# Swapping side chains on a minibinder for Microcystis Smc

The target is the chromosome partition protein Smc from Microcystis.

Target sequence: MKTVADTDLQRLEDLIINGQKAIETRFTAIENSIVQIKADIGEIKADIKEIKQDVKSLEIRQAKLTERVEGMDNRLKIGSCRVR

Starting binder: SPPLTPEQRLAMLQRLKAKVENFMRRAEQAIEELEDLIEEVEEQIEEAPSDEAEAVLAALRQELRKARASWRDFKSLYDLLEDMREIVEEQIAA

Computed backbone of the complex, before any changes:
Amino acid sequence: MKTVADTDLQRLEDLIINGQKAIETRFTAIENSIVQIKADIGEIKADIKEIKQDVKSLEIRQAKLTERVEGMDNRLKIGSCRVR
Amino acid sequence: SPPLTPEQRLAMLQRLKAKVENFMRRAEQAIEELEDLIEEVEEQIEEAPSDEAEAVLAALRQELRKARASWRDFKSLYDLLEDMREIVEEQIAA
């Protein structure tokens, strides 16, 4: 027949109750880290949005340059004799 | 002080189990939130890789390891308390 000694039970109670502050500190640290990491994620999302806006601006400028080059090439193909 | 009766041991064990269950639930909530954030950051890295996002992912994984370690410690303690509760209940029934 198995038994539970009072000293074992009291030792477990002491461990849990006396360790309560350390346990709470451990969870508070984890929870504070999560809050900070969420802020870091927010900053990364803002940076990505700015990069996407910059890339879109570059694509527009590239398309405009391509149109200018094609316009110059078409004038050359039509065979105009004037120099500018 | 006097030895505890089996009924007093049972009441103490049930109280201690409730405390450990509360710690386990808090760890489970942290784990779920960290897993969700990891998925979110993994999606951001896939879309736009960056050293900053990789550092955030590493920090999330470290915190997840801490939360899982805490959960395992509490689970072990919970299982011990449950085994002790079963022994004491058999004493009362005898």

Every structure here is modelled, and every verdict on binding is a prediction drawn from those models, not a measurement.

## L34I

Binder Leu34, in the first helix, rests against the target's Ile34. What happens to binding if we go with L34I?

Prediction: Very little, so the starting design remains the incumbent. Isoleucine keeps the contact, suggesting that either greasy shape suits this spot.

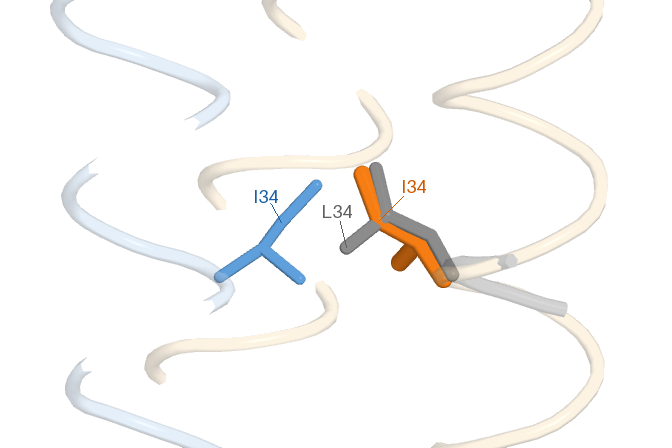
L34I beside target Ile34, with the old side chain gray, the new one orange and target residues blue. Each close-up shows one of several predicted models, with close polar atoms joined by dashes; the text counts only contacts that most of the models share.

## L4M

Binder Leu4, in the opening loop, touches target Asp6 and hydrogen-bonds to it through the backbone. Is L4M worth pursuing?

Prediction: Not for binding, which is about the same. Methionine keeps both contacts, plausibly because a backbone bond depends little on the side chain.

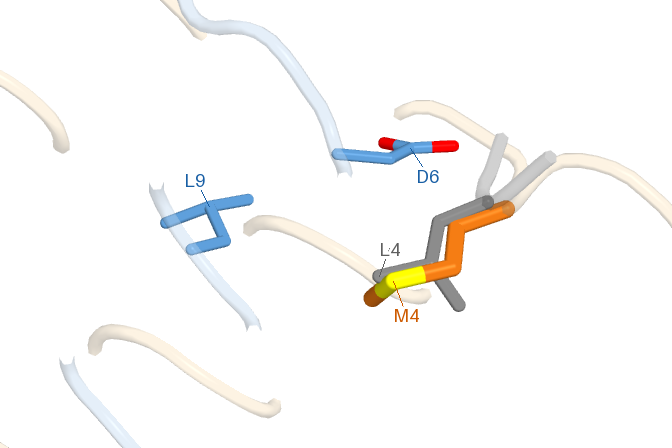
L4M near target Asp6 and Leu9.

## E47D, A67L, L77D and I87V

Binder Glu47 pairs with target Lys52. In the second helix, Ala67 grazes target Ile30, Leu77 meets Ile16, and Ile87 covers Lys2, Thr3 and Val4. Do these swaps make a better or a worse binder?

Prediction: A far worse one. The model finds no reliable placement. Putting charged aspartate against the target's oily Ile16 is a likely cost, though no swap is tested alone.

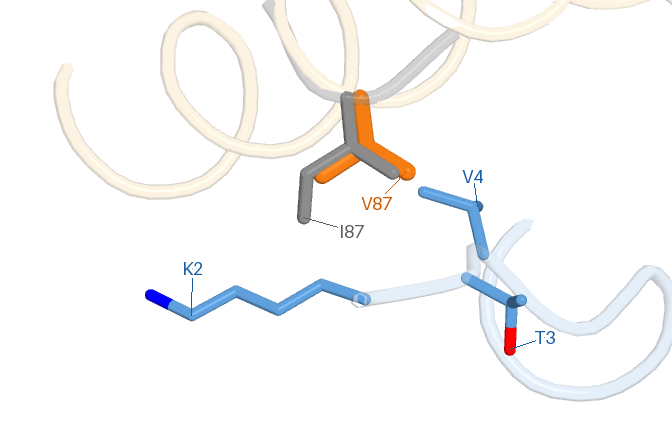
I87V laid onto the incumbent's pose, near target Lys2, Thr3 and Val4.

## V20T

Binder Val20, in the first helix, only brushes target Ile16. Is V20T likely to hurt the interaction?

Prediction: No, it should help greatly, and this variant becomes the incumbent. Threonine is about valine's size but carries a hydroxyl, and it hydrogen-bonds to target Gln20. Binder Arg9 also gains a salt bridge to target Glu13, while binder Leu4 lets go of Asp6. The gain probably comes from giving Gln20 a polar partner, along with this resettling.

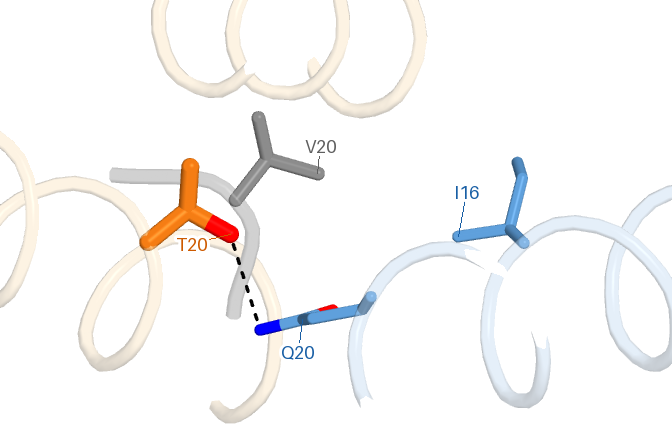
V20T with target Ile16 and Gln20.

## E33D, L60Y, E63G and V88A

Binder Glu33 pairs with target Lys38, while Leu60, Glu63 and Val88 touch the target's Ile37, Ser33 and, faintly, Leu9. What happens to binding with these four swaps?

Prediction: It gets much weaker, and no dependable pose emerges. Tyrosine may crowd the target's Ile37 and glycine may loosen the binder's helix, but their effects cannot be separated.

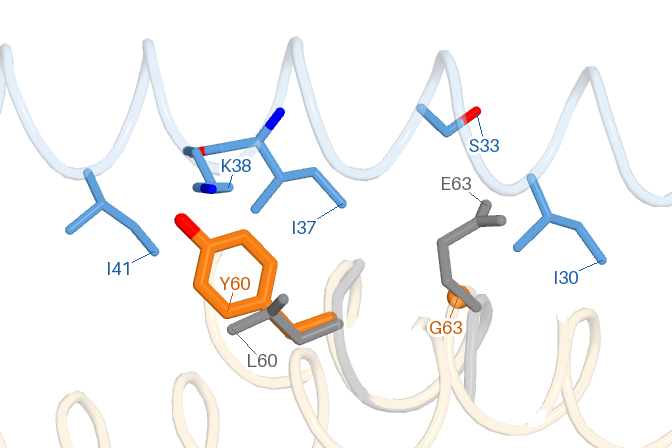
L60Y and E63G laid onto the incumbent's pose, near target Ile30, Ser33, Ile37, Lys38 and Ile41.

## L37F

Binder Leu37, in the first helix, lies against target Lys38 and Ile41. Is L37F worth pursuing?

Prediction: No, it binds far worse. This one swap leaves the model unable to settle on a complex. Both residues are hydrophobic, so the likely problem is fitting a broad, rigid ring into leucine's space.

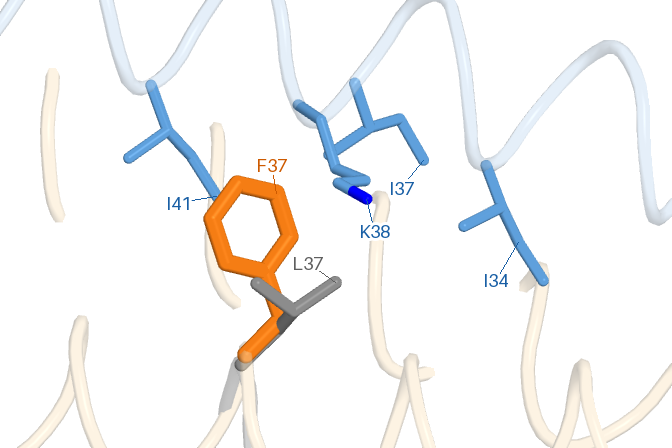
L37F laid onto the incumbent's pose, among target Ile34, Ile37, Lys38 and Ile41.

## E52Q

Binder Glu52, early in the second helix, leans on target Ile44. Does E52Q make a better or a worse binder?

Prediction: Neither, so the incumbent stays. Glutamine keeps the contact, which suggests the negative charge contributes little.

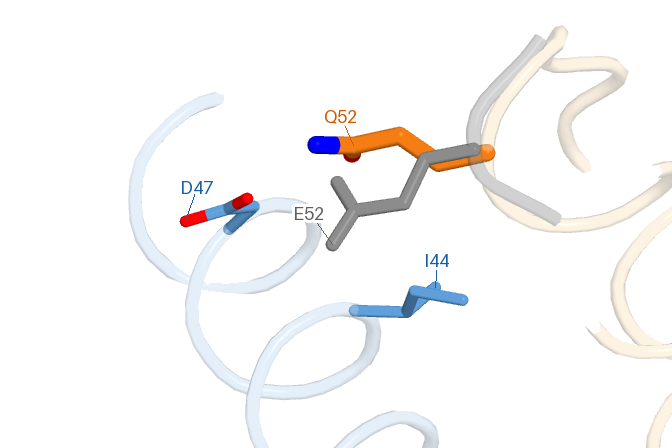
E52Q near target Ile44 and Asp47.

## F23M, E63D, L77Y and M84R

Binder Phe23 touches target Glu24 and Phe27, and Glu63 touches Ser33. Binder Leu77 meets target Ile16 and Gln20, while Met84 spans Leu12, Glu13 and Ile16. Are these swaps likely to hurt?

Prediction: Yes, they probably weaken binding. Binder Met23 keeps its partners, Asp63 hydrogen-bonds to target Ser33, and Tyr77 extends to Gly19 and Ile23. But binder Arg84 retains only target Leu12. Poorer coverage of that largely oily patch may outweigh the additions.

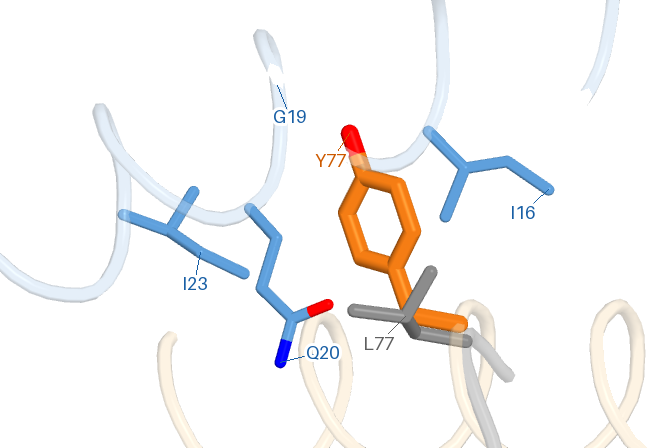
L77Y with target Ile16, Gly19, Gln20 and Ile23.

## A30S, E40D, E52L and S70G

Binder Ala30 sits against target Phe27, Glu40 pairs with Lys45, Glu52 touches Ile44, and Ser70 skims Phe27 and Ile30. What happens to binding if all four change?

Prediction: It drops sharply. The binder shifts, and although its Asp40 keeps the salt bridge, its Ser30 and Gly70 leave target Phe27 and its Leu52 finds no stable partner. Uncovering that aromatic ring may be part of the cost.

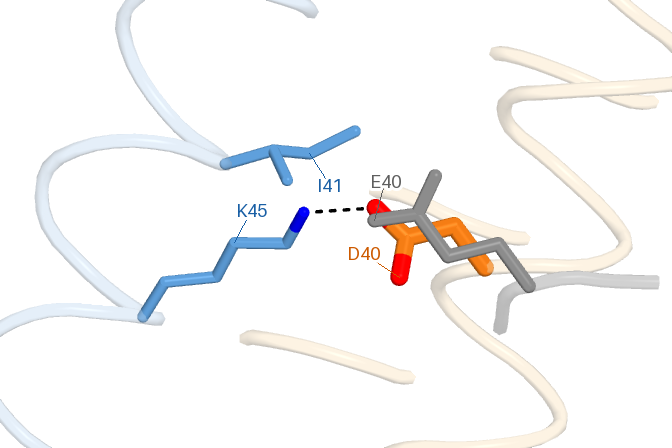
E40D near target Ile41 and Lys45.

## R9M, M12I, A27E and L37M

Binder Arg9 touches target Leu9 and pairs with Glu13, which binder Met12 also contacts. Binder Ala27 meets target Phe27, and Leu37 meets Lys38 and Ile41. Is this combination worth pursuing?

Prediction: No, it binds much worse, with no trustworthy pose. Removing a salt bridge and placing a charge beside the target's Phe27 are both plausible causes.

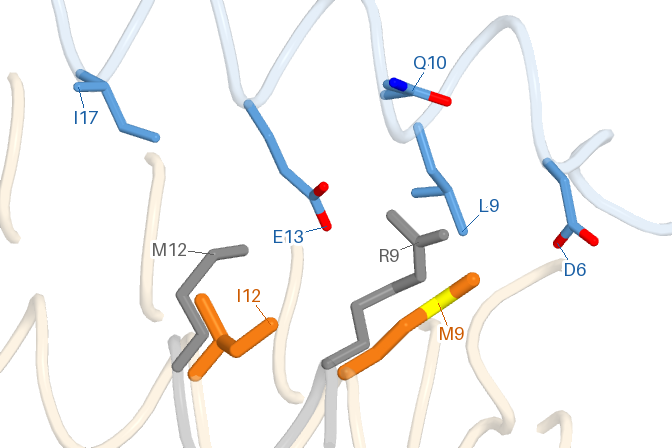
R9M and M12I laid onto the incumbent's pose, near target Asp6, Leu9, Gln10, Glu13 and Ile17.

## L16F, F23N, L37V and E63D

Binder Leu16 touches target Ile17, Phe23 touches Glu24 and Phe27, Leu37 touches Lys38 and Ile41, and Glu63 touches Ser33. Is the result a better or a worse binder?

Prediction: A worse one. Binder Phe16 holds its contact and Asp63 hydrogen-bonds to target Ser33, but binder Asn23 and Val37 hardly reach the target. The shorter side chains probably leave gaps.

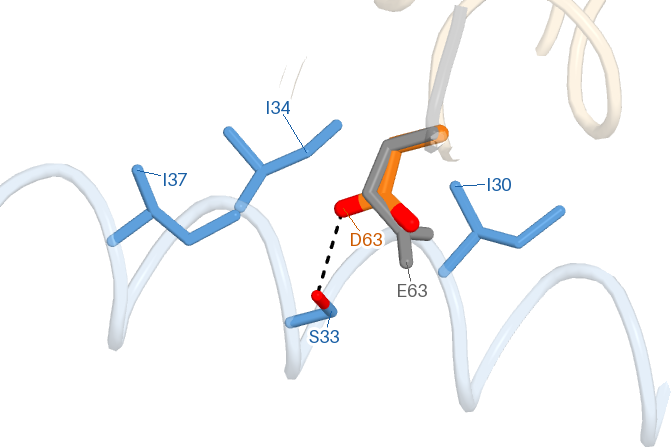
E63D with target Ile30, Ser33, Ile34 and Ile37.

## E52L, L60T, K66E and M84G

Binder Glu52, Leu60 and Lys66 rest on target Ile44, Ile37 and Ile30 respectively, and Met84 covers Leu12, Glu13 and Ile16. Are these swaps likely to hurt?

Prediction: Yes, badly. The first three positions keep their partners, but binder Gly84 only grazes target Leu9 and Leu12. Losing methionine's bulk is a reasonable suspect, though the other swaps may contribute.

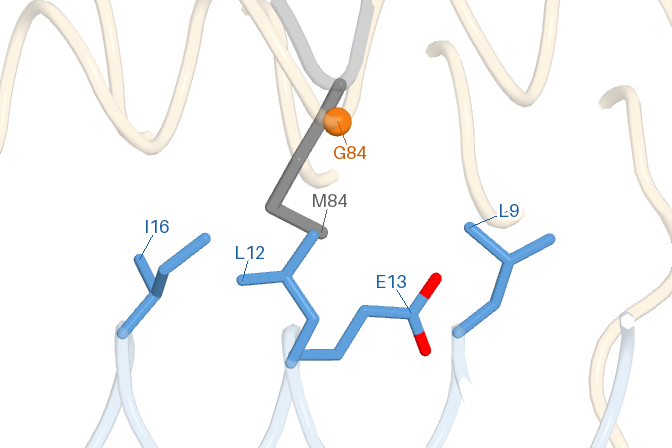
M84G near target Leu9, Leu12, Glu13 and Ile16.

## F23N, Q44L, E52K and F74W

Binder Phe23 and Phe74 both touch target Glu24 and Phe27, with Phe74 also reaching Ile23. Binder Gln44 meets target Lys45, and Glu52 meets Ile44. What happens to binding with this set?

Prediction: It improves, and all four swaps pass into the new incumbent. Binder Asn23 hydrogen-bonds to target Gln20 and Glu24, and Trp74 keeps the old ring's contacts while also bonding to Gln20. Binder Leu44 adds target Ile48, and Lys52 gains a salt bridge to Glu43.

Each new side chain seems to suit its neighbors, but the credit belongs to the group. F23N also appeared in a weaker variant, so its value may depend on its company.

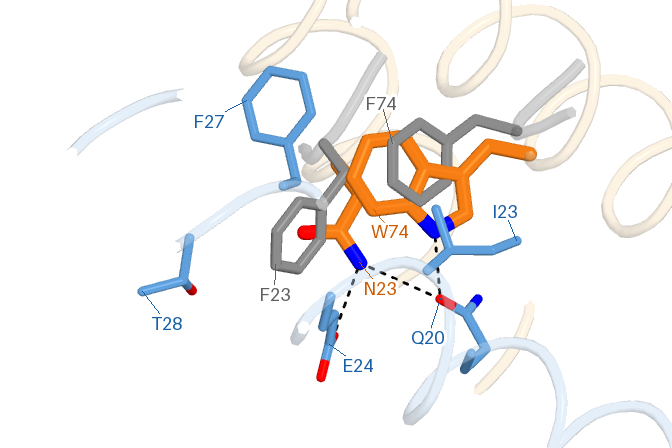
F74W and F23N with target Gln20, Ile23, Glu24, Phe27 and Thr28.

## R9E, R26N, A67L and L77R

Binder Arg9 pairs with target Asp6 and Glu13, while Arg26 engages Phe27, Thr28 and Glu31. Binder Ala67 skims target Phe27 and Ile30, and Leu77 meets Ile16 and Gln20. Is this variant worth pursuing?

Prediction: No, it binds far worse. Binder Leu67 packs more closely, but Glu9 puts a negative charge near target Asp6, Asn26 keeps only Phe27, and Arg77 leaves Ile16. Lost salt bridges and charge repulsion likely explain much of the drop.

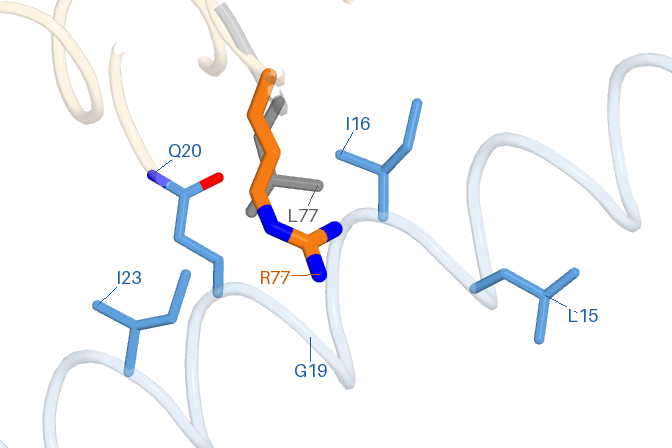
L77R near target Leu15, Ile16, Gly19, Gln20 and Ile23.

## D73S

Binder Asp73, in the second helix, touches target Ile23 and pairs with Arg26. Does D73S make a better or a worse binder?

Prediction: Neither, and the incumbent is kept. Serine still touches Ile23 but loses the salt bridge, which apparently adds little.

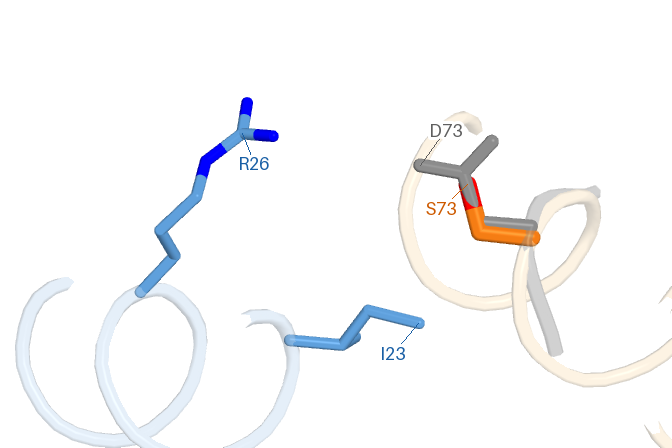
D73S with target Ile23 and Arg26.

## V56Y

Binder Val56, in the second helix, nestles against target Ile41 and Ile44. Is V56Y likely to hurt?

Prediction: Yes, severely. Tyrosine moves to target Ile37 and Asp40, hydrogen-bonding to the latter, and the whole binder shifts, breaking its Arg9 salt bridge to target Glu13. The ring seems too large for valine's niche.

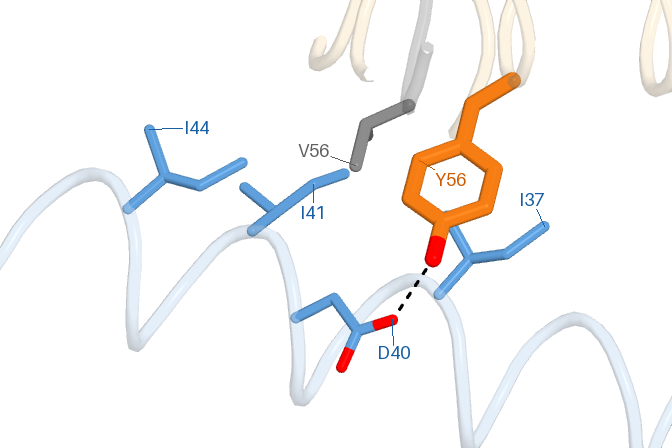
V56Y among target Ile37, Asp40, Ile41 and Ile44.

## What this target wants

The best design carries V20T, F23N, Q44L, E52K and F74W, and is predicted to bind far better than the start.

Final binder: SPPLTPEQRLAMLQRLKAKTENNMRRAEQAIEELEDLIEEVEELIEEAPSDKAEAVLAALRQELRKARASWRDWKSLYDLLEDMREIVEEQIAA

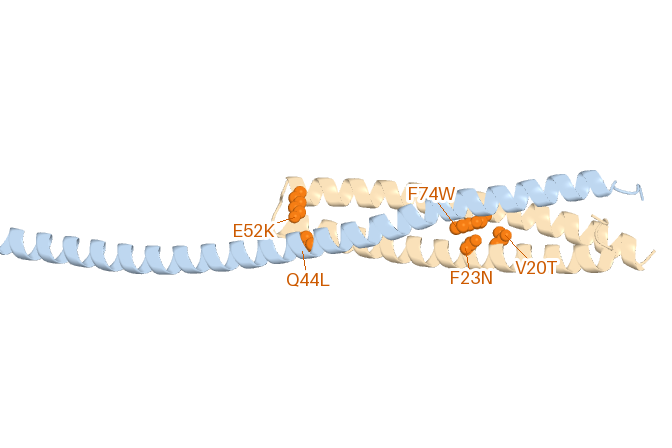
The final complex, with the target pale blue, the binder pale orange and the changed side chains as orange spheres.

The predictions favor modest hydrophobic side chains along the target's isoleucine-rich helix: binder Leu37 and Val56 around target Ile41, Leu60 against Ile37, and Leu77 and Met84 over Ile16. Rings at binder positions 37 and 56 are each very costly on their own. Charges at 77 and the loss of Met84 appear only in weaker, multi-swap variants.

The models also favor polar partners for target Gln20, most clearly binder Thr20. Binder Asn23 and Trp74 join it in a successful group that includes Leu44 and Lys52. Binder Arg9 and Arg26 face acidic target residues and look worth keeping, though neither is tested alone, while positions 4, 34, 52 and 73 tolerate mild swaps. Above all, the predictions favor adding polar contacts that leave the hydrophobic fit intact, and avoiding bulk that displaces the binder.